Our target is a TonB C-terminal domain-containing protein from a Rikenellaceae bacterium, and we start with a 93-residue minibinder.

Target: MYVYQRYPREAVRDGIQGRVLVDFVIDTKGKVSEVKVSKGVDELLDAEAVRVISSSPDWKPAMMGGKKVKCAMSVYVDFKLEKRK

Starting design: SNFFFPFFNGFKGKAFPLGGKGGGISKEMAREARKELRKYKKEVRRLVRYLRRKLKKDPKAQPEVQKELIQFVFKNDLSFNAHLYLQYLVNNQ

Co-folded model of the target and the binder:
Amino acid sequence: MYVYQRYPREAVRDGIQGRVLVDFVIDTKGKVSEVKVSKGVDELLDAEAVRVISSSPDWKPAMMGGKKVKCAMSVYVDFKLEKRK
Amino acid sequence: SNFFFPFFNGFKGKAFPLGGKGGGISKEMAREARKELRKYKKEVRRLVRYLRRKLKKDPKAQPEVQKELIQFVFKNDLSFNAHLYLQYLVNNQ
Repeated sequence: MYVYQRYPREAVRDGIQGRVLVDFVIDTKGKVSEVKVSKGVDELLDAEAVRVISSSPDWKPAMMGGKKVKCAMSVYVDFKLEKRK
Repeated sequence: SNFFFPFFNGFKGKAFPLGGKGGGISKEMAREARKELRKYKKEVRRLVRYLRRKLKKDPKAQPEVQKELIQFVFKNDLSFNAHLYLQYLVNNQ
């Protein structure tokens, strides 16, 4: 169960890098939902960040007071170009 | 072992029940997590200690730390409560 971040080739060509902040929700069924970029870098990097987060497997849902609850989350997805020297 | 689980790469997230205000895990969610994790007490203690040391030595290790936490949670069929609580234990010193 592995999802690999891919660096868009056009972003590599153009030297575009940065950290994409992605907001999402873990719903009462444990599914990742409501995925959106809250702080973007570039259309290509933002789209890849959303794809990766949206590919999450289902979680066992969060419980509070004996009830399944939704949780809001934010994570960074990093895109850095490495130098070969 | 070079696969990448990137959606927690560089994790600096907050988790809230919807309708609440504030950061971190609620007391009720933490209580549920502690109940669930009780049977993994020694494993959790070792994991948290190890991951805290890794972050102290190299804060840039956060993506690997997140991967290990997620792997532990899925391996043991633990709830999202447990995930949040383990995040709290590892990252809040």

Every structure here, and every gain, loss or tie, is computed rather than measured.

The binder's Ile70, Val73, Phe74, Phe80 and His83 gather around target Trp59. Its Asp77, Phe80 and Asn81 hydrogen-bond to the same target loop, while its Glu36 forms a salt bridge with target Lys60. A phenylalanine-rich opening loop reaches across to the target strand containing Ala72 and Val75.

Each variant edits the best binder so far, which we call the template, and only an improvement replaces it.

## Variant 1

We change phenylalanine 3 to leucine and histidine 83 to asparagine. The originals rest on target Tyr2 and Trp59, respectively. On this prediction, the edits would leave binding about the same. Leu3 has no stable partner and Asn83 still meets target Trp59, so neither original ring seems essential.

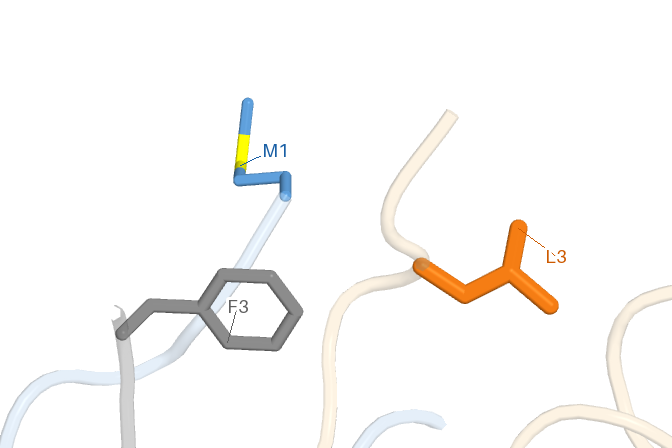
Phenylalanine 3 to leucine near target Met1, with the old binder overlaid on the new pose (old side chain gray, new orange, target blue). Dashes in these pictures mark polar contacts in a single prediction; the text goes by what most predictions agree on, which may be fewer bonds.

## Variant 2

Now take phenylalanine 3 to isoleucine and valine 73 to phenylalanine, at contacts with target Tyr2 and Trp59. This variant is predicted to be a far weaker binder. It cannot be placed reliably, so crowding by the larger Phe73 is only a guess.

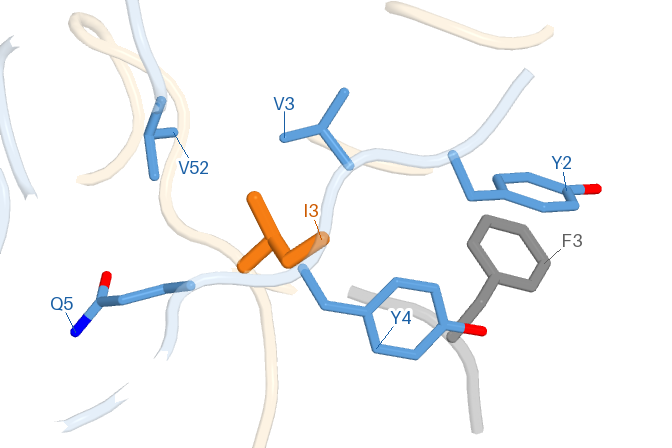
Phenylalanine 3 to isoleucine, overlaid on the earlier pose near target Tyr2 and Val52.

## Variant 3

Next come lysine 60 to aspartate and serine 79 to glutamate. The binder's Lys60 has no steady partner, while Ser79 rests on the target's Lys60. Under these edits, the interface is expected to become stronger, and both enter the template. Asp60 remains unengaged, and Glu79 touches target Lys60 and Met63. Attraction to that lysine may help, though neither edit is tested alone.

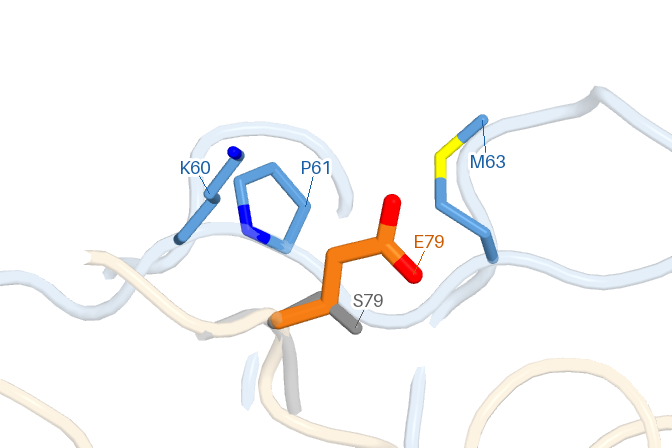
Serine 79 to glutamate beside target Lys60, Pro61 and Met63.

## Variant 4

We change phenylalanine 8 to tryptophan and histidine 83 to phenylalanine, where the binder meets target Val75 and Trp59. With these introduced, predicted affinity rises, and we keep both. Trp8 spans target Phe24 and Val75, while Phe83 stays on target Trp59. More nonpolar surface at either position could explain the gain.

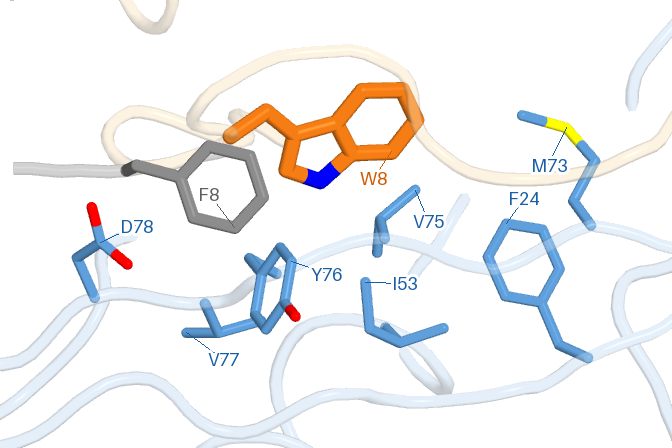
Phenylalanine 8 to tryptophan near target Phe24 and Val75.

## Variant 5

Consider phenylalanine 4 to serine, lysine 14 to arginine, glutamate 32 to methionine and leucine 84 to tyrosine. Phe4 touches target Tyr2 and pairs backbones with target Val3. Lys14 is free, while Glu32 and Leu84 meet target Met63 and Met73. From what the model says, the set likely diminishes binding greatly. The binder shifts, the backbone bond disappears, positions 32 and 84 loosen, and Asn81 stops packing against target Met63. Several losses may be adding up.

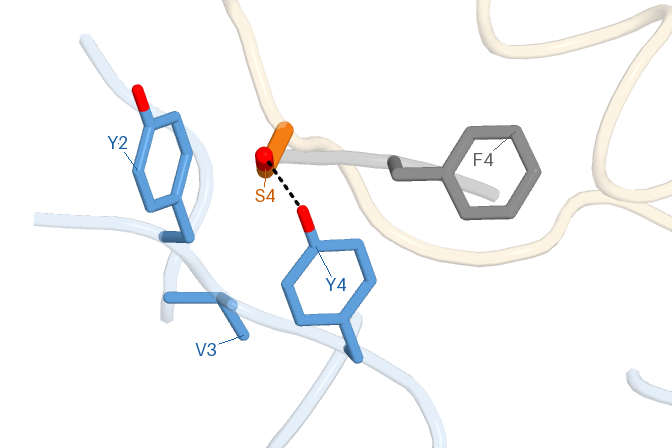
Phenylalanine 4 to serine beside target Tyr2, Val3 and Tyr4.

## Variant 6

Here we have tryptophan 8 to glutamine, asparagine 9 to tyrosine, aspartate 77 to glutamate and asparagine 81 to isoleucine. Trp8 covers target Phe24 and Val75, and Asn9 grazes target Asp78. Asp77 makes a salt bridge with target Lys60, and Asn81 hydrogen-bonds to the backbone of target Met63. On this prediction, binding would be far weaker. No dependable pose emerges, but isoleucine's side chain cannot make asparagine's bond, which may contribute.

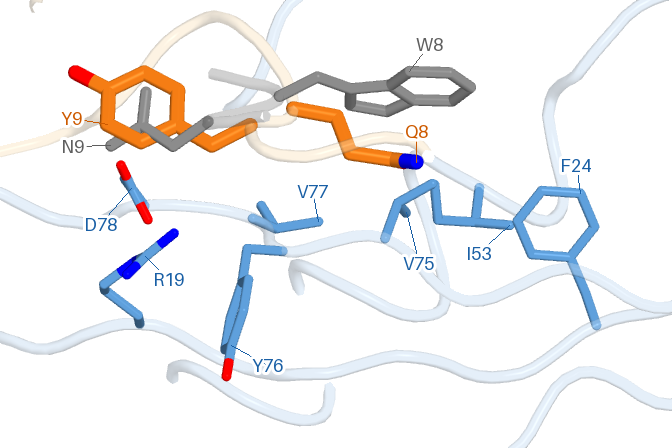
Tryptophan 8 to glutamine and asparagine 9 to tyrosine, overlaid on the earlier pose near target Phe24, Val75 and Asp78.

## Variant 7

We try phenylalanine 7 to glutamine, leucine 18 to isoleucine, asparagine 81 to tyrosine and leucine 84 to lysine. Phe7 brushes target Val77, and the others meet target Lys70, Met63 and Met73, respectively. The result is modelled as a much weaker binder, with no trustworthy placement. Losing Asn81 or putting a charge against nonpolar target Met73 could be responsible.

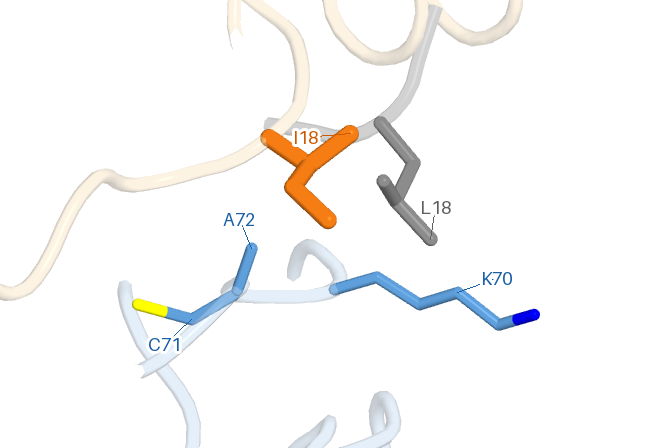
Leucine 18 to isoleucine near target Lys70, Cys71 and Ala72.

## Variant 8

Take glutamate 79 to tyrosine and asparagine 81 to tryptophan. Together, the originals contact target Lys60, Ala62 and Met63. Under these edits, the interface is predicted to become far weaker. The pose is uncertain, but two bulky rings may fit poorly against this target loop.

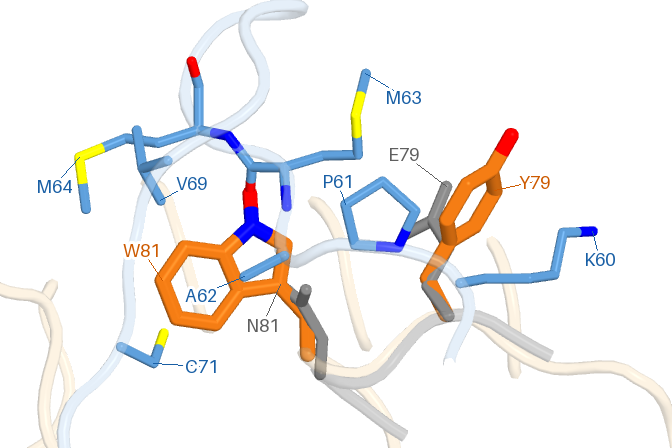
Asparagine 81 to tryptophan and glutamate 79 to tyrosine near target Lys60, Ala62 and Met63.

## Variant 9

We change phenylalanine 4 to valine, phenylalanine 7 to leucine, phenylalanine 16 to valine and phenylalanine 83 to tyrosine. Their target partners include Tyr2, Val77 (lightly), Ala72 and Trp59, respectively. With these introduced, computed affinity holds roughly steady. Val4, Val16 and Tyr83 retain those partners, while Leu7 skims target Gln5 and Asp78, suggesting that these loop positions can manage without rings.

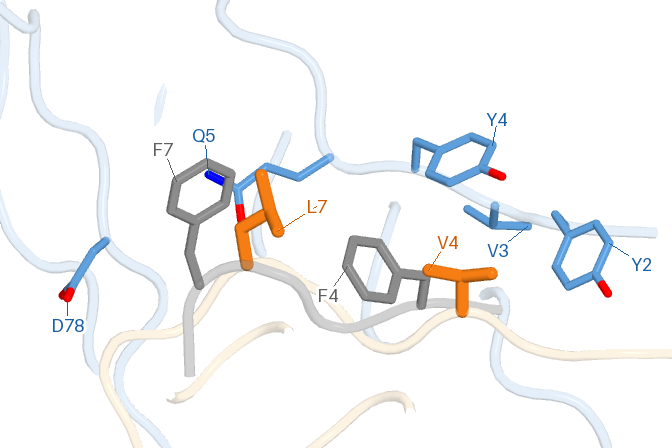
Phenylalanine 4 to valine and phenylalanine 7 to leucine near target Tyr2, Tyr4 and Gln5.

## Variant 10

Next are phenylalanine 3 to tyrosine and phenylalanine 74 to lysine. Phe3 grazes target Met1, Tyr2 and Pro57, and Phe74 lies against target Pro57, Asp58 and Trp59. The model says the pair likely diminishes binding. The binder moves, and Lys74 keeps target Trp59 and bonds to the backbone of target Asp58, but loses target Pro57. That bond may be a poor substitute for the ring's packing.

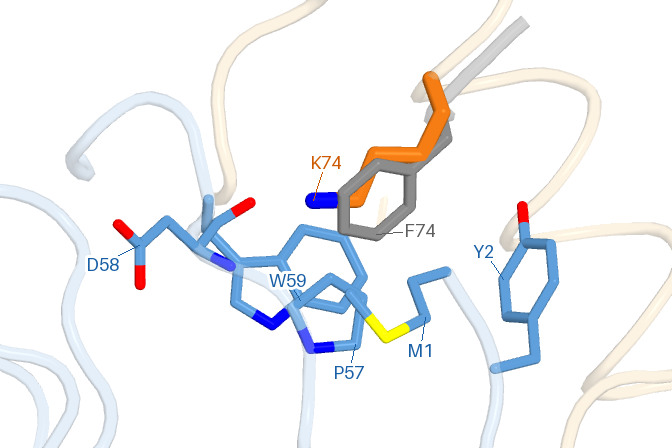
Phenylalanine 74 to lysine beside target Pro57, Asp58 and Trp59.

## Variant 11

We combine phenylalanine 7 to asparagine, tryptophan 8 to phenylalanine, glutamate 79 to serine and asparagine 81 to glutamate. The first two originals lie by target Val77, Phe24 and Val75, the others by target Lys60, Ala62 and Met63. On this prediction, binding would be much weaker. Glu81 keeps the bond to the target backbone, but Phe8 loses target Phe24, Phe80 loses target Ala62, and packing against target Met63 thins. Apparently that bond alone is not enough.

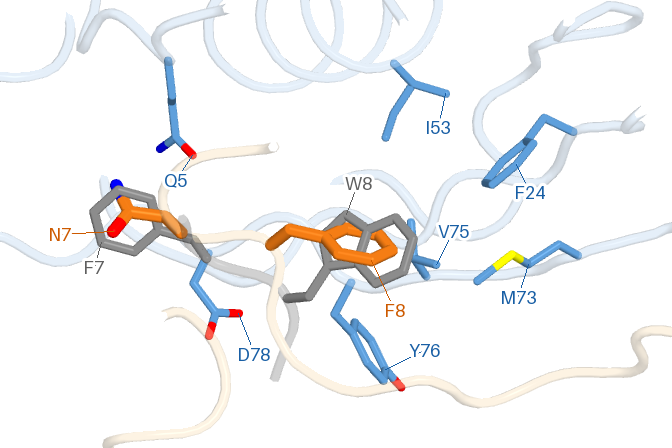
Tryptophan 8 to phenylalanine and phenylalanine 7 to asparagine near target Phe24, Met73 and Val75.

## Variant 12

Now come phenylalanine 3 to leucine and glutamate 32 to alanine. Phe3 skims the target's N-terminus, and Glu32 rests on target Met63. This variant is predicted to be about as effective a binder. Ala32 and Asn81 lose packing against target Met63, perhaps offset by Leu3 pairing backbones with target Met1 and Leu18 reaching target Val25.

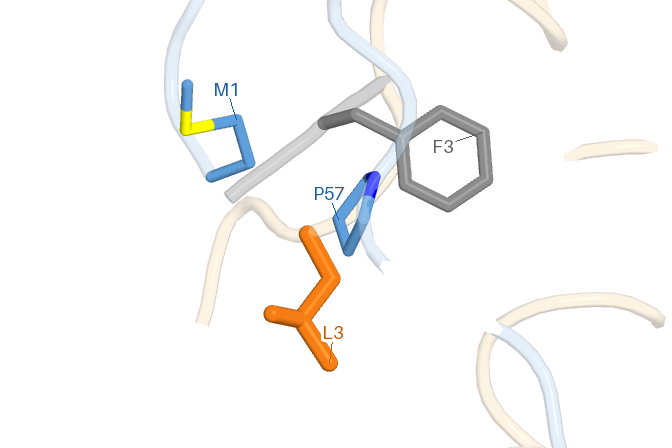
Phenylalanine 3 to leucine near target Met1 and Pro57, with the old binder overlaid on the new pose.

## Variant 13

We try serine 1 to tyrosine and glutamate 79 to phenylalanine. Ser1 brushes target Met1, and Glu79 meets target Lys60 and Met63. The interface is expected to become neither appreciably stronger nor weaker. In a shifted pose, Tyr1 makes only glancing contacts, Phe79 keeps both partners, and Phe80 gains a backbone bond to target Pro61. A negative charge at 79 therefore seems optional.

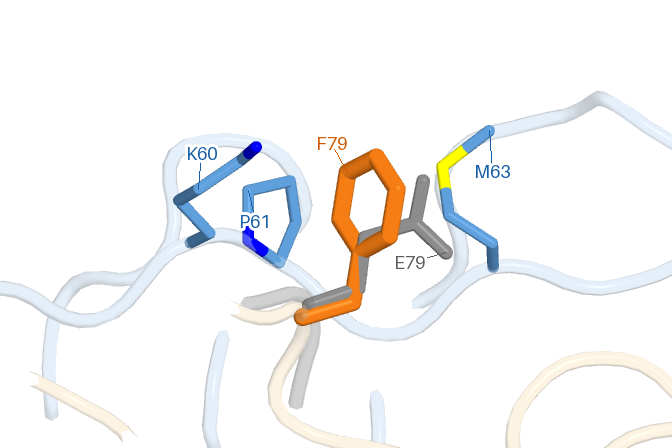
Glutamate 79 to phenylalanine beside target Lys60, Pro61 and Met63.

## Variant 14

Take phenylalanine 5 to tyrosine and phenylalanine 7 to tyrosine, at faint contacts with target Ser56 and Val77. With these introduced, predicted affinity stays about level. Tyr5 grazes target Val3 through Gln5 and Tyr7 grazes target Tyr76, probably too lightly for the hydroxyls to matter.

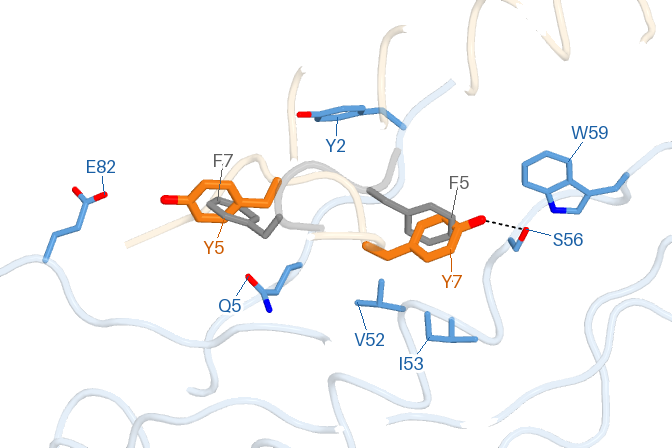
Phenylalanines 5 and 7 to tyrosine near target Gln5 and Ser56, with the old binder overlaid on the new pose.

## Variant 15

We change asparagine 2 to isoleucine and leucine 78 to glutamate. Asn2 rests on target Tyr2, and Leu78 just reaches target Lys60. From what the model says, the pair likely weakens binding sharply. The binder repositions, Ile2 has no lasting partner, and Glu78 still only brushes target Lys60. These contacts do not explain so large a drop.

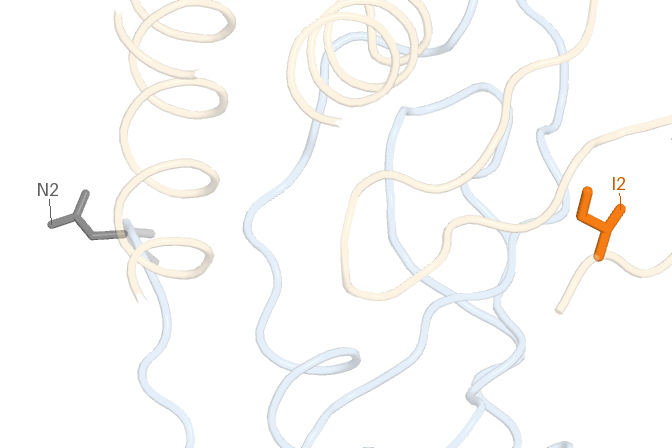
Asparagine 2 to isoleucine, with the old binder overlaid on the new pose and no target residue close enough to draw.

## Variant 16

Consider lysine 14 to arginine, lysine 67 to arginine, phenylalanine 80 to isoleucine and asparagine 81 to phenylalanine. Neither lysine has a steady partner. Phe80 nestles among target Ile26, Trp59, Ala62, Cys71 and Met73, and it and Asn81 hydrogen-bond to the target backbone. On this prediction, the edits would make binding weaker. Ile80 keeps most of its packing and Phe81 meets target Ala62, Met64 and Val69, but both hydrogen bonds vanish. That may outweigh gains elsewhere, including Glu79 bonding to target Met63.

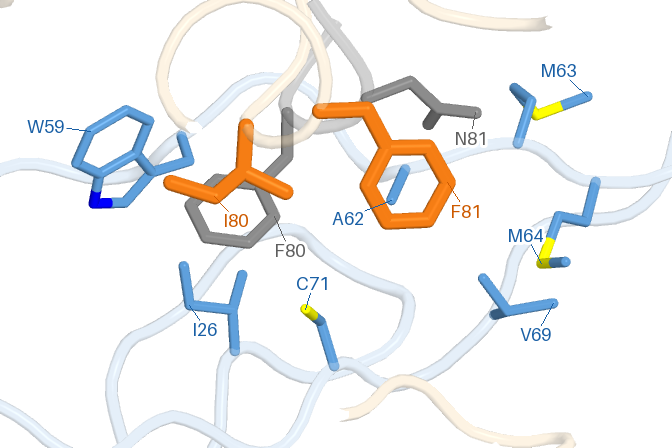
Phenylalanine 80 to isoleucine and asparagine 81 to phenylalanine near target Ile26, Trp59 and Met64.

## Variant 17

Next are phenylalanine 7 to tyrosine and phenylalanine 83 to leucine. Phe7 skims target Val77, and Phe83 lies on target Trp59. This variant is modelled as a weaker binder. Tyr7 grazes target Tyr76, and Leu83 still meets target Trp59. Since variant 14 tolerates Tyr7, suspicion falls on Leu83, although its contacts show no obvious loss.

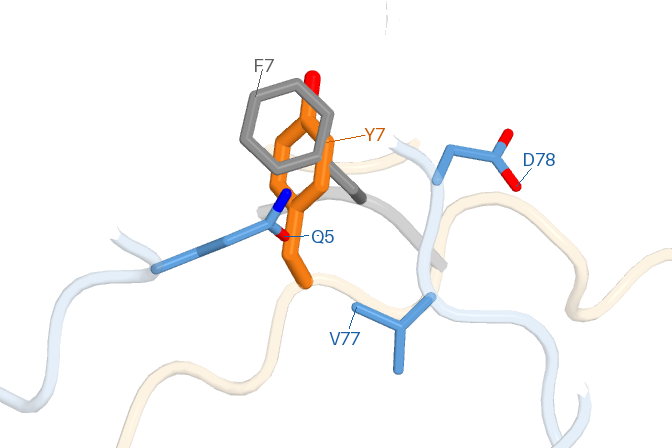
Phenylalanine 7 to tyrosine near target Gln5, Val77 and Asp78.

## Variant 18

We combine phenylalanine 5 to tyrosine, leucine 18 to tyrosine, phenylalanine 80 to leucine and leucine 84 to histidine. On the target, the originals touch Ser56 (faintly), Lys70, the pocket by Ile26, and Met73. Under these edits, the modelled interface stays about as strong. The pose changes and Tyr18 disengages, while Tyr5 and His84 find target Ala72 and Cys71. Leu80 preserves the pocket contacts and backbone bond, suggesting that the pocket needs no aromatic ring.

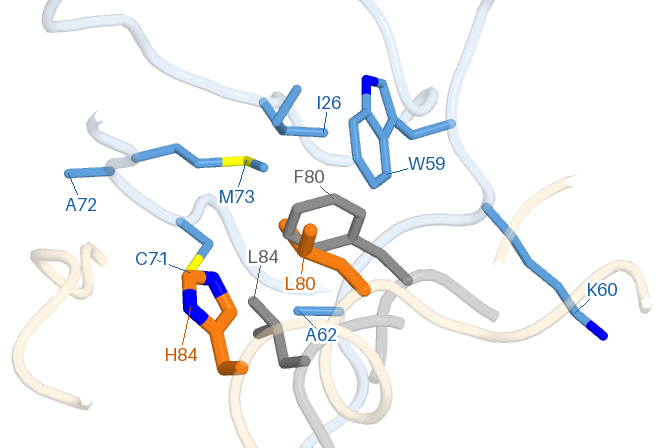
Phenylalanine 80 to leucine and leucine 84 to histidine near target Ile26, Trp59 and Cys71.

## Variant 19

We change tryptophan 8 to proline, phenylalanine 16 to tyrosine, glutamate 79 to serine and phenylalanine 80 to proline. Trp8 covers target Phe24 and Val75, Phe16 meets target Ala72, Glu79 meets target Lys60 and Met63, and Phe80 occupies the pocket. With these introduced, predicted affinity rises, and this becomes the template.

Pro8 and Tyr16 disengage, Ser79 loosens, and Pro80 sits against target Ile26, Trp59, Pro61 and Ala62. The binder resettles: Phe83 leaves target Trp59, while the binder's Asp60, Gln62 and Pro63 gain contacts around target Arg19 and Tyr76. This new seating may explain the gain, but no single edit can claim it.

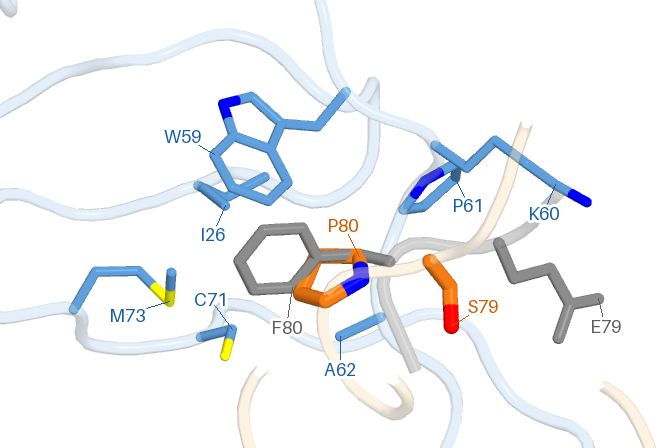
Phenylalanine 80 to proline and glutamate 79 to serine near target Ile26, Trp59 and Pro61.

## What the target wants

Variant 19 is the best design overall, with a confidently modelled interface and far stronger predicted binding than the start. It carries Pro8, Tyr16, Asp60, Pro80 and Phe83, with position 79 back at serine.

Final design: SNFFFPFPNGFKGKAYPLGGKGGGISKEMAREARKELRKYKKEVRRLVRYLRRKLKKDPDAQPEVQKELIQFVFKNDLSPNAFLYLQYLVNNQ

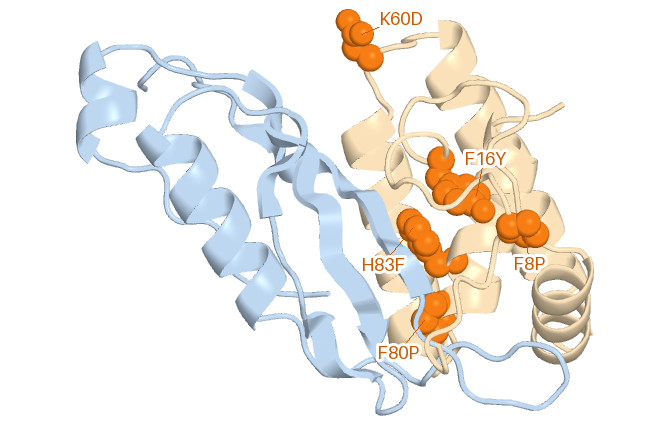
The final complex, with the target pale blue, the binder pale orange and side chains that differ from the start as orange spheres.

The predictions favor nonpolar cover for target Trp59, supplied by the binder's Ile70, Val73, Phe74 and residue 80, where phenylalanine, leucine and proline each serve in some setting. They favor an aromatic residue at 83, which ends up alongside Leu84 on target Met73.

Around that core, they favor polar anchors: Glu36 and Asp77 engaging target Lys60, and Asn81 bonding to the backbone of target Met63. In the final pose, Gln66 also bonds to the backbone of target Ser74 and Tyr76, and the binder's Asp60 and Pro63 reach target Arg19. Position 79 and several of the opening loop's rings appear more negotiable.

Above all, the predictions discourage replacing Asn81, since every variant that does so fares worse, though always with other edits present. With the same caveat, they argue against extra bulk at binder position 73, leucine at 83, and charges at 74, 78 or 84.